Designing a nanobody against cytochrome oxidase complex assembly protein 1

Target, the Polyphaga protein or possibly one domain of it: MGVSNMTLVRIGAIGGVATVTMGMLLKNKLNHNIKQTEYYKDALKTLRSHPGAVYLLGEPIKDLGIEVGNERDNFTKGNYAQYRVPLKGMKQRGTLYFWAERVDTQKEWIVNRMELEVAEYTDRRMLIKSVEVNKT

Starting nanobody: QVQLVESGGGLVQPGGSLRLSCVDSRSLSSNYIYNWYRQAPGKERELVAALLSENFTKYADSVKGRFTISRDNAKNTVYLQMRDLKPEDTAVYYCNLTSSPYSKDGPWGQGTQVTVSS

Modelled complex:
């Protein structure tokens, strides 16, 4: 019972396509899940209403795919979340960095810091939001 | 109504310095861009400096390196520090705030005259 070389090539090609397709679906699913969170929606709403950010990026500001494989920059761990969001505005591209936290799993998330980098000024970031946390 | 009050203008010799002040009758807000404009006789009003966020500023090329915009939240004041003034800097300087970068909406201050002459 021998498996032909052509059959092995076909199995390898199908396996390769399936692996790439599954990776894309997972990436899309993870992006969708992150973008449905309340902290993500709040961050994007805050960014799109910030006059300095709108001035630099130009309306409309579109959020692009998050690099979910970069777990150094993009994660939710317990009560903390941190994301690096690629952006495209009418005038230029940029990157939104935001940090969010909550007191515990029963409390609402608060986006406590947001920074914007735009293609024109790669050596500095614009502070969009910084909330000093009052501990109770 | 928001009111902006400019001050600090005057007559100065070339190479001199002035510091303009713009007092916002409300507290300063991160929801607005605070701008300095100037208008020379017979010319259109032009943007000189913008405070796009508390740590991010933009300047016209003609004043870059000579002018600095800043804010003091405790005094509800935005400043324009002008150094190495030149005769072509002679103009009425206006403080303005905008919630949209393309809006001509006010409020505007009354302006302060800066004259650079020997």
């Amino acid at each position: 019972m021998g498996v032909s070389n052509m059959t092995l090539v076909r199995i390898g090609a199908i396996g390769g396509v399936a692996t790439v397709t599954m990776g894309m679906l997972l990436k899309n699913k993870l992006n969708h899940n992150i973008k449905q969170t309340e902290y993500y929606k709040d961050a994007l709403k805050t960014l799109r209403s910030h006059p300095g950010a709108v001035y630099l990026l130009g309306e409309p500001i579109k959020d692009l795919g998050i690099e979910v494989g970069n777990e150094r920059d993009n994660f939710t761990k317990g009560n903390y979340a941190q994301y690096r969001v690629p952006l495209k505005g009418m005038k230029q591209r940029g990157t939104l960095y935001f940090w969010a936290e909550r007191v515990d799993t029963q409390k609402e998330w608060i986006v406590n810091r947001m920074e914007l980098e735009v293609a024109e000024y790669t050596d500095r970031r614009m502070l969009i939001k910084s909330v000093e946390v009052n501990k109770t | 109504q928001v009111q902006l009050v400019e001050s600090g203008g005057g007559l100065v010799q070339p190479g001199g310095s002035l510091r303009l002040s713009c007092v916002d009758s409300r507290s300063l807000s991160s929801n607005y861009i605070y701008n300095w404009y100037r208008q020379a006789p017979g010319k259109e009003r032009e943007l000189v400096a913008a405070l796009l966020s508390e740590n991010f500023t933009k300047y016209a090329d003609s004043v870059k390196g000579r002018f600095t915009i800043s804010r003091d939240n405790a005094k509800n004041t935005v400043y324009l520090q002008m150094r190495d003034l030149k005769p072509e800097d002679t103009a009425v300087y206006y403080c303005n705030l905008t919630s949209s970068p393309y809006s001509k909406d006010g409020p505007w201050g009354q302006g302060t005259q800066v004259t650079v002459s020997s």

The site spans a largely helical stretch of the target from Arg48 to Leu56, the strand residues Met126 and Leu127, and the loop residues Glu59, Tyr121, Arg124 and Arg125. Residues are numbered sequentially along each chain, without an antibody numbering scheme, and every swap is in the binder. All structures and effects on binding are computed from a model's assessment of the interface, and none is measured. Each candidate is built from and compared with the current lead, initially the starting nanobody.

1. Q: How does N31D/F56L change predicted affinity for the target?
A: It probably lowers it sharply, and no reliable bound structure emerges. Binder Asn31 in CDR1 only grazes target Pro51, whereas Phe56 in CDR2 lies against target Leu56, Tyr121, Arg124, Arg125 and Met126. Leucine may be too small to replace that broad ring, though the new charge at 31 could also contribute.

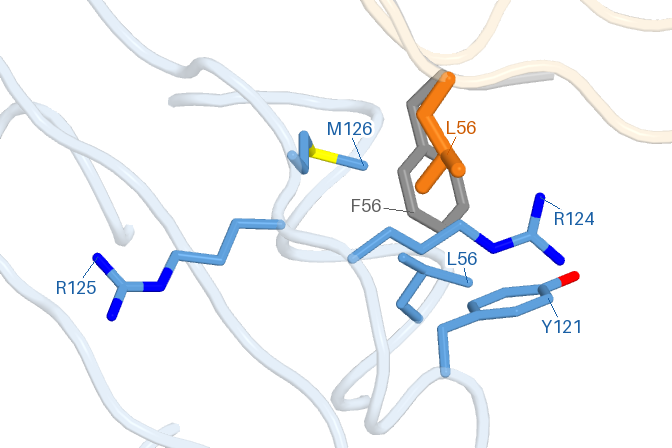
F56L beside target Leu56, Tyr121, Arg124 and Met126, with the old side chain gray, the new one orange and the target's residues blue. These views use one predicted model apiece and draw its polar contacts as dashes; the text counts only contacts that most of the models share.

2. Q: Is S53L/T98I predicted to bind worse than the current lead?
A: Yes, far worse, with no dependable placement. Binder Ser53 in CDR2 touches target Met126 and hydrogen-bonds to the backbone of target Leu127, while Thr98 in CDR3 has no consistent partner. Leucine lacks serine's hydroxyl and may crowd the strand.

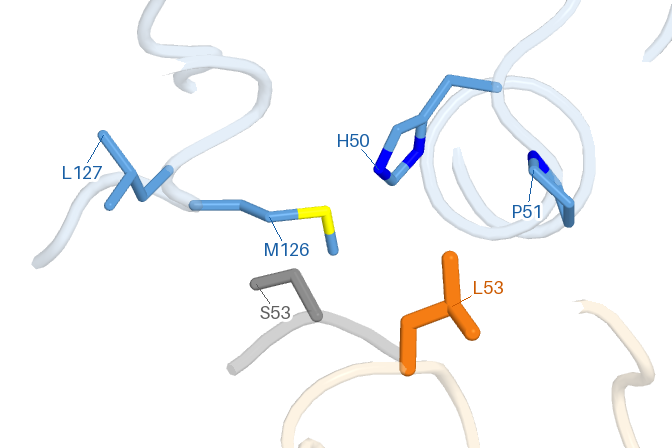
S53L near target Met126 and Leu127.

3. Q: Does L52I/S53V outperform the current lead in modelled binding?
A: No, it falls far short, and its position is uncertain. In the lead, binder Leu52 sits against target Tyr55, Leu56 and Met126, with Ser53 beside the strand. Both replacements branch close to the backbone, which may spoil CDR2's fit despite their hydrophobic character.

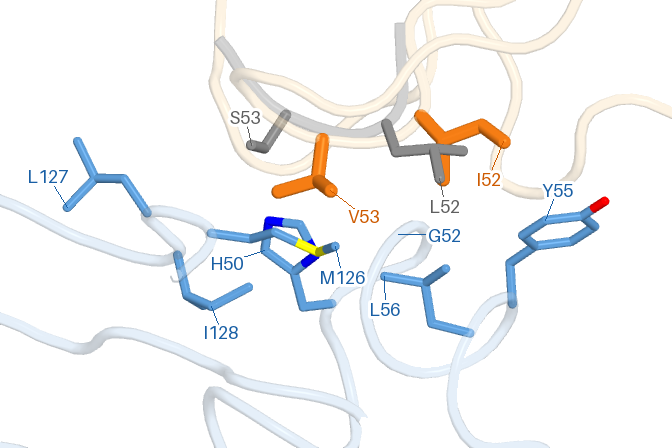
L52I/S53V with target Tyr55, Leu56, Met126 and Leu127.

4. Q: Is L52H/Y102W expected to disrupt association with the target?
A: Yes, severely, and the complex cannot be modelled with confidence. Histidine puts a polar ring where binder Leu52 meets a hydrophobic patch, a plausible cost. Tyr102 in CDR3 only brushes target Gly58 and Lys91, so tryptophan has little contact to lose, although its bulk could interfere.

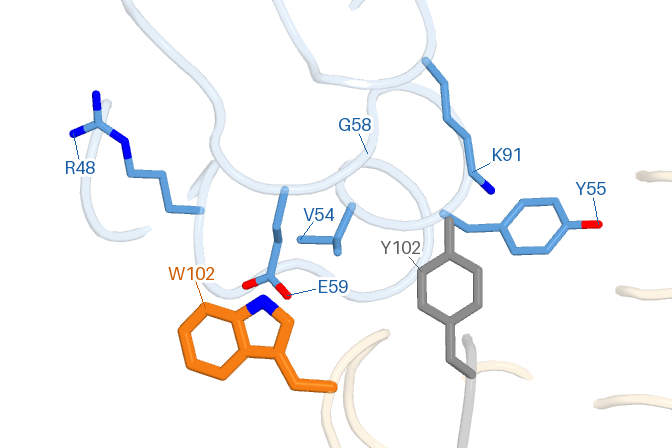
Y102W, laid onto the earlier design's pose, near target Gly58, Glu59 and Lys91.

5. Q: What does S99K/Y102R do to predicted affinity?
A: It probably raises it, and this candidate becomes the current lead. Binder Lys99 skims target Pro51, as the serine does. Arg102 gives up tyrosine's faint contacts with target Gly58 and Lys91 and finds no steady partner. These contacts do not explain the gain, though added positive charge might suit the nearby target Glu59.

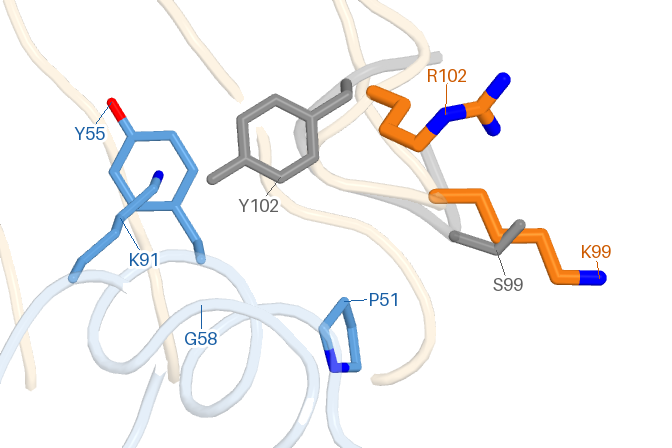
S99K/Y102R with target Pro51, Tyr55, Gly58 and Lys91.

6. Q: Is N55Y/P101T a weaker predicted binder than the current lead?
A: Yes, much weaker, with no trustworthy arrangement on the target. Binder Asn55 in CDR2 hydrogen-bonds to the backbone of target Arg125 and Leu127, which tyrosine is unlikely to reproduce. Pro101 in CDR3 rests on target Val54 and Tyr55, and threonine lacks its rigid ring. Either loss could matter.

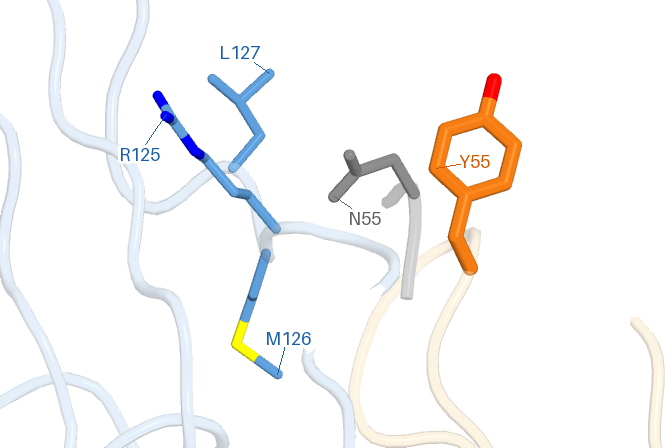
N55Y beside target Arg125, Met126 and Leu127.

7. Q: Is L52N/S53N expected to outperform the current lead?
A: No, it underperforms badly and has no well-defined binding position. Binder Leu52 and Ser53 both touch target Met126 in the lead, and Leu52 also covers target Tyr55 and Leu56. Two polar amides are probably a poor match for this oily surface.

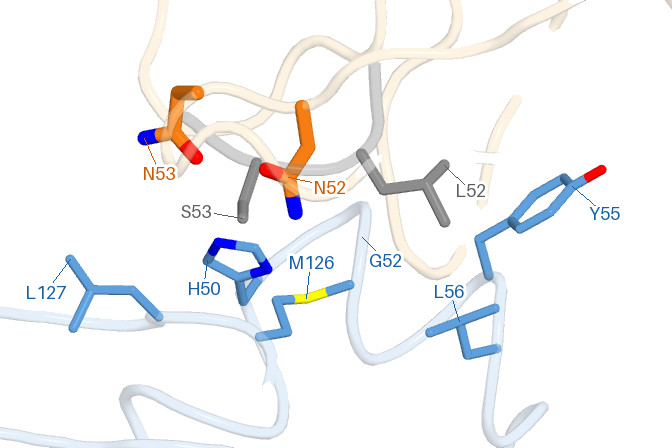
L52N/S53N, laid onto the earlier design's pose, with target Tyr55, Leu56 and Met126.

8. Q: Does S53L/N55V disrupt the modelled association?
A: Yes, heavily, leaving no credible complex. Leucine again adds bulk where binder Ser53 meets target Met126, and valine removes the Asn55 amide that can pair with the backbone of target Arg125 and Leu127. Exposed backbone generally favors hydrogen-bonding partners, which neither new side chain provides.

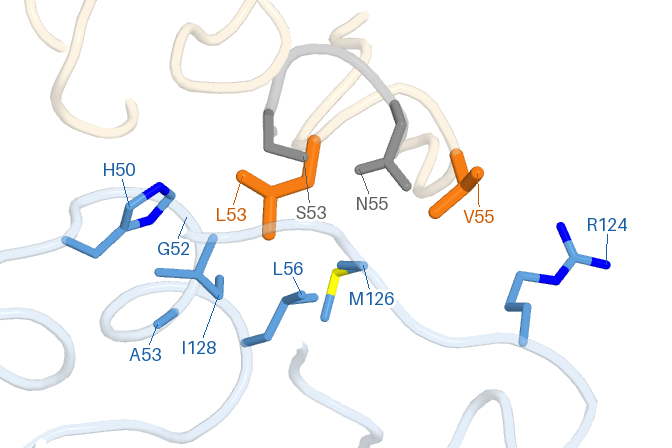
S53L/N55V near target Leu56, Arg124 and Met126.

9. Q: How is F56T/T57Y expected to affect affinity?
A: It probably lowers it greatly, and the binder's placement becomes unreliable. Threonine is too short to span target Leu56, Tyr121 and Met126 as binder Phe56 does. Thr57 bonds to target Arg124 through its own backbone, which tyrosine retains in principle, so the lost ring is the likelier cause.

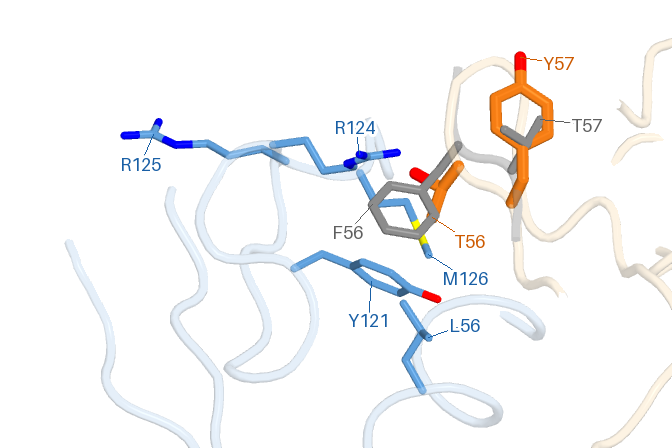
F56T/T57Y with target Leu56, Tyr121, Arg124 and Met126.

10. Q: Does Y32I/S53I bind worse than the current lead in the prediction?
A: Yes, far worse, without a convincing bound structure. Binder Tyr32 in CDR1 makes only glancing contact with target Pro51, though it may support its own loop. Isoleucine is another larger replacement for Ser53, consistent with limited room beside target Met126.

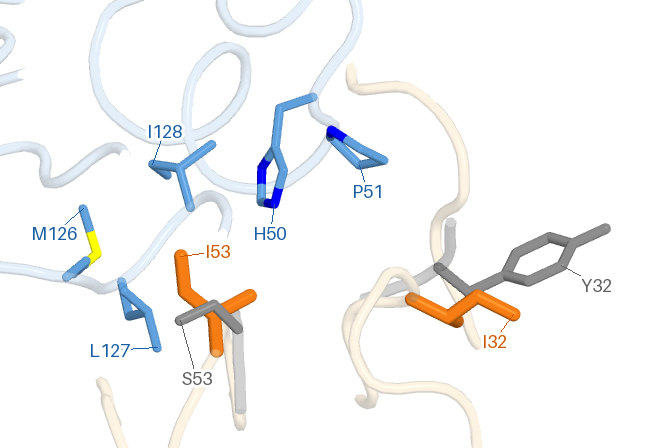
Y32I/S53I near target Pro51, Met126 and Leu127.

11. Q: Does L52S/N55Y beat the current lead in computed binding?
A: No, it trails by a wide margin and cannot be placed reliably. Serine removes most of the hydrocarbon that binder Leu52 presents to target Tyr55, Leu56 and Met126. Tyrosine at 55 probably also forfeits the bonds to the target backbone, so both faces of the site may suffer.

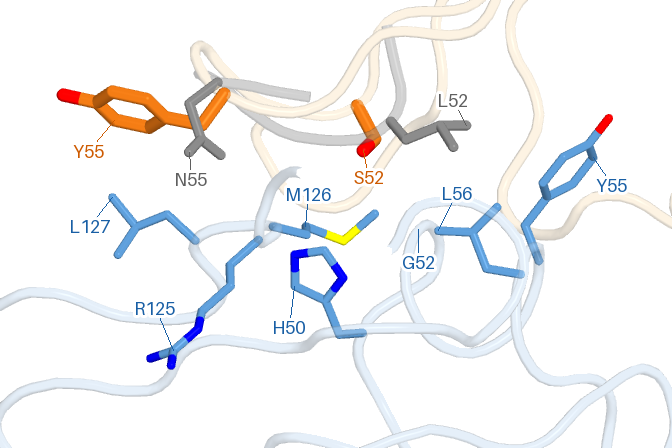
L52S/N55Y, laid onto the earlier design's pose, with target Tyr55, Arg125, Met126 and Leu127.

12. Q: Is I33V/L52F predicted to disturb the association?
A: Yes, drastically, and no clear complex results. Valine shortens binder Ile33, which reaches from CDR1 to target Pro51, Gly52 and Tyr55. Phenylalanine keeps position 52 hydrophobic but enlarges it between target Tyr55 and Met126. Shape may matter as much as oiliness here.

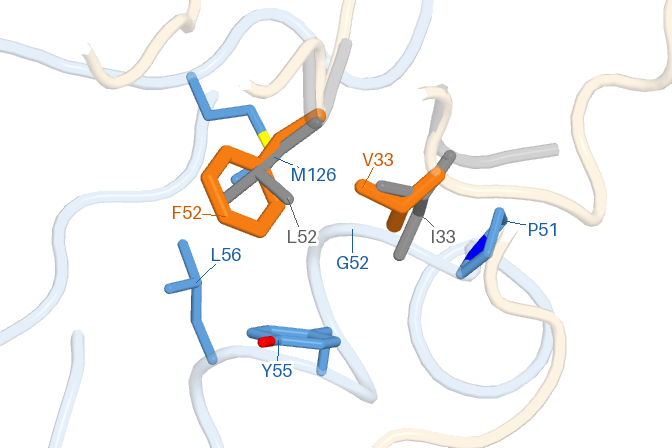
I33V/L52F with target Pro51, Gly52, Tyr55 and Met126.

13. Q: How does F56L/P101L alter modelled affinity?
A: It probably reduces it steeply, leaving the binding position unresolved. Binder Phe56 again loses the ring that meets target Tyr121 and its neighbors. Replacing Pro101, which lies on target Val54 and Tyr55, may also loosen CDR3. The two effects cannot be separated.

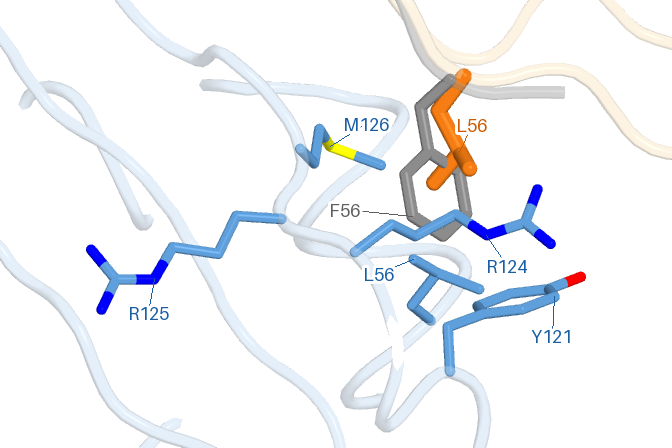
F56L with target Leu56, Tyr121, Arg124 and Met126.

14. Q: Is N31S/T57Q a poorer predicted binder than the current lead?
A: No, it is better and takes over as the current lead. Binder Ser31 lightly touches target His50 as well as Pro51. Gln57 only grazes target Arg124, where threonine has a backbone hydrogen bond. Elsewhere, binder Pro101 gains target Ser49 and Pro51, while Ile33 leaves target Tyr55. The benefit may come from this reseating on the helix, since the swapped residues touch little.

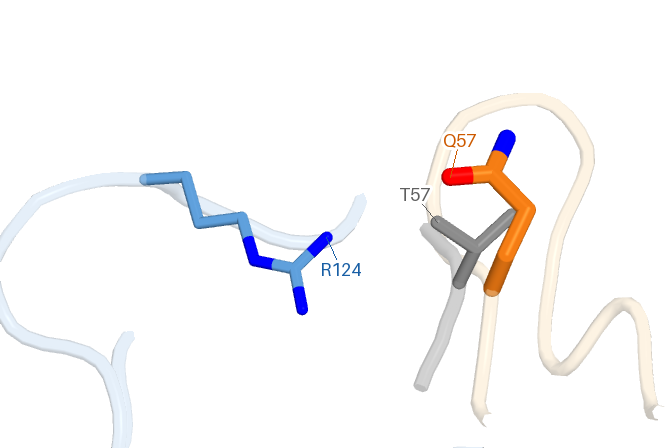
T57Q beside target Arg124.

15. Q: Is F56I/T98G predicted to outperform the current lead?
A: No, it does far worse, with no secure placement. Isoleucine, like leucine and threonine, lacks the flat face that binder Phe56 sets against target Leu56, Tyr121 and Met126. Thr98 hardly reaches target Pro51, but glycine could make CDR3 too flexible.

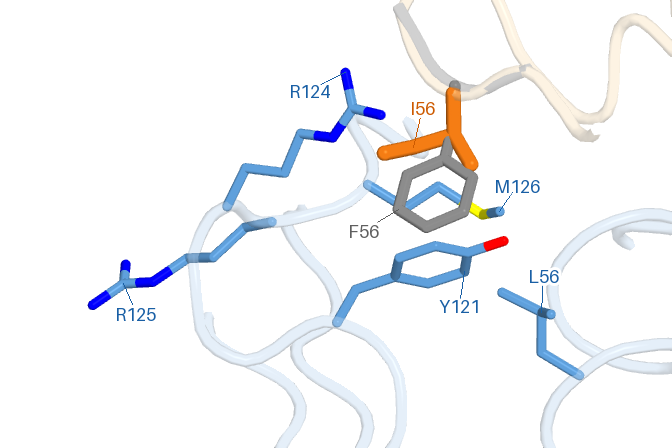
F56I with target Leu56, Tyr121, Arg124 and Met126.

16. Q: Does T98Y/R102Y disrupt the predicted association?
A: Yes, it weakens it, though the complex still forms in the model. In the current lead, binder Arg102 has a salt bridge with target Glu59, which Tyr102 merely brushes. Tyr98 settles on target Tyr55 in place of threonine's faint contact with Pro51. Binder Ile33 trades target Gly52 for Tyr55, Glu54 picks up target Leu127, and Pro101 loses target Ser49 and Pro51. The lost charge pair and the shift along the helix may both contribute.

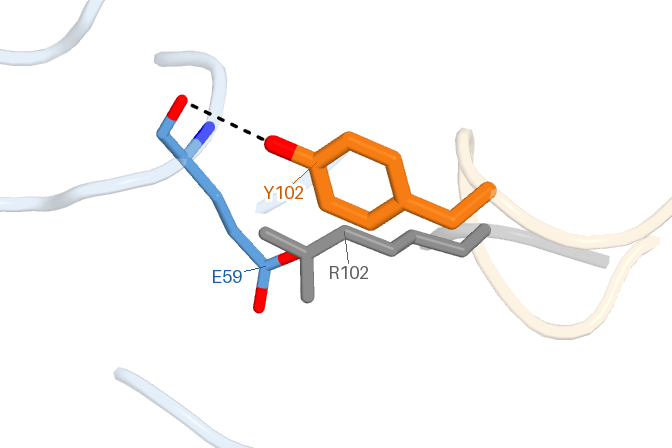
R102Y beside target Glu59, with the old binder laid onto the new pose.

17. Q: What is the predicted effect of K58L/T98R on affinity?
A: It probably raises it greatly, making this the current lead. Binder Lys58 in CDR2 lies on target Tyr55 and hydrogen-bonds to target Tyr121. Leu58 gives up that bond but nestles against both tyrosines, whose rings suit an uncharged hydrocarbon. Arg98 makes firm contact with target Pro51, which threonine scarcely reaches. Either change or both could account for the gain.

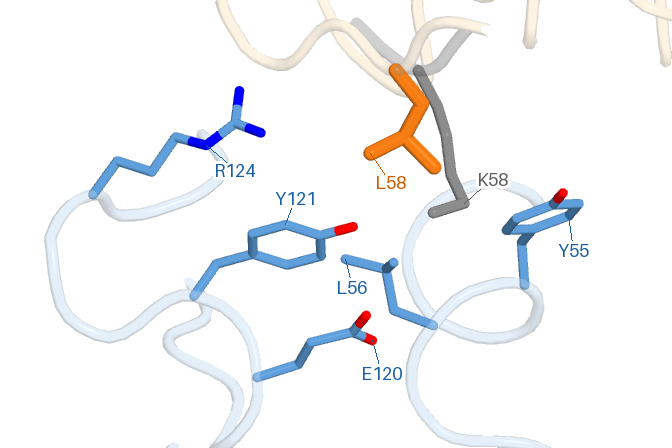
K58L with target Tyr55, Leu56, Tyr121 and Arg124.

18. Q: Is R98L/S100T expected to bind worse than the current lead?
A: Yes, it is worse, so the lead stands. Binder position 98 moves from target Pro51 to Tyr55, while Thr100 presses on target Pro51, which serine only skims. Binder Glu54 gains target Leu127, but Asn55 loses target Met126 and Pro101 loses target Ser49 and Pro51. As in candidate 16, contact between position 98 and target Tyr55 accompanies a reduced Pro101 footprint, suggesting a less favorable seating of CDR3.

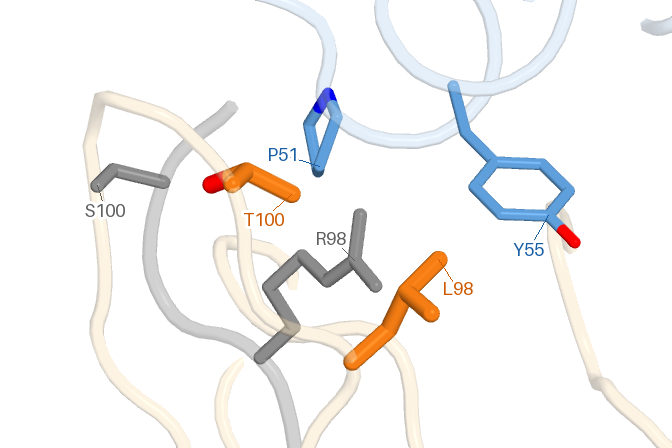
R98L/S100T with target Pro51 and Tyr55, the old binder laid onto the new pose.

The best design overall is candidate 17, carrying N31S/T57Q/K58L/T98R/S99K/Y102R. It has a confidently modelled interface and is predicted to bind far better than the starting nanobody.

Final sequence: QVQLVESGGGLVQPGGSLRLSCVDSRSLSSSYIYNWYRQAPGKERELVAALLSENFQLYADSVKGRFTISRDNAKNTVYLQMRDLKPEDTAVYYCNLRKSPRSKDGPWGQGTQVTVSS

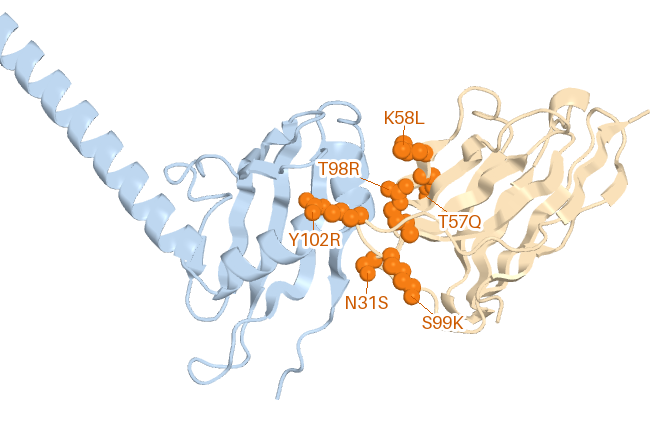
The whole final complex, with the target pale blue, the binder pale orange and the side chains that differ from the start as orange spheres.

The predictions favor a binder whose CDR2 core is preserved. Leu52 supplies a hydrophobic fit to target Tyr55, Leu56 and Met126, and Phe56 a broad aromatic face extending to target Tyr121, Arg124 and Arg125. Small, polar Ser53 and Asn55 hydrogen-bond to the target backbone around Leu127. In the final model, Gln57 also bonds through its backbone to target Arg124, and the hydrophobic Leu58 lies against both target tyrosines.

Along the target helix, the predictions favor hydrophobic Ile33 over target Pro51 and Gly52, rigid Pro101 against target Ser49, His50, Pro51 and Val54, and a long arginine at 98 reaching target Pro51. A positive side chain at 102 pairs with target Glu59.

They disfavor reshaping Leu52, enlarging Ser53, removing the Asn55 amide or the Phe56 ring, replacing Pro101, and placing a residue at 98 that settles on target Tyr55. Because every candidate pairs two swaps, each single-position preference remains an inference.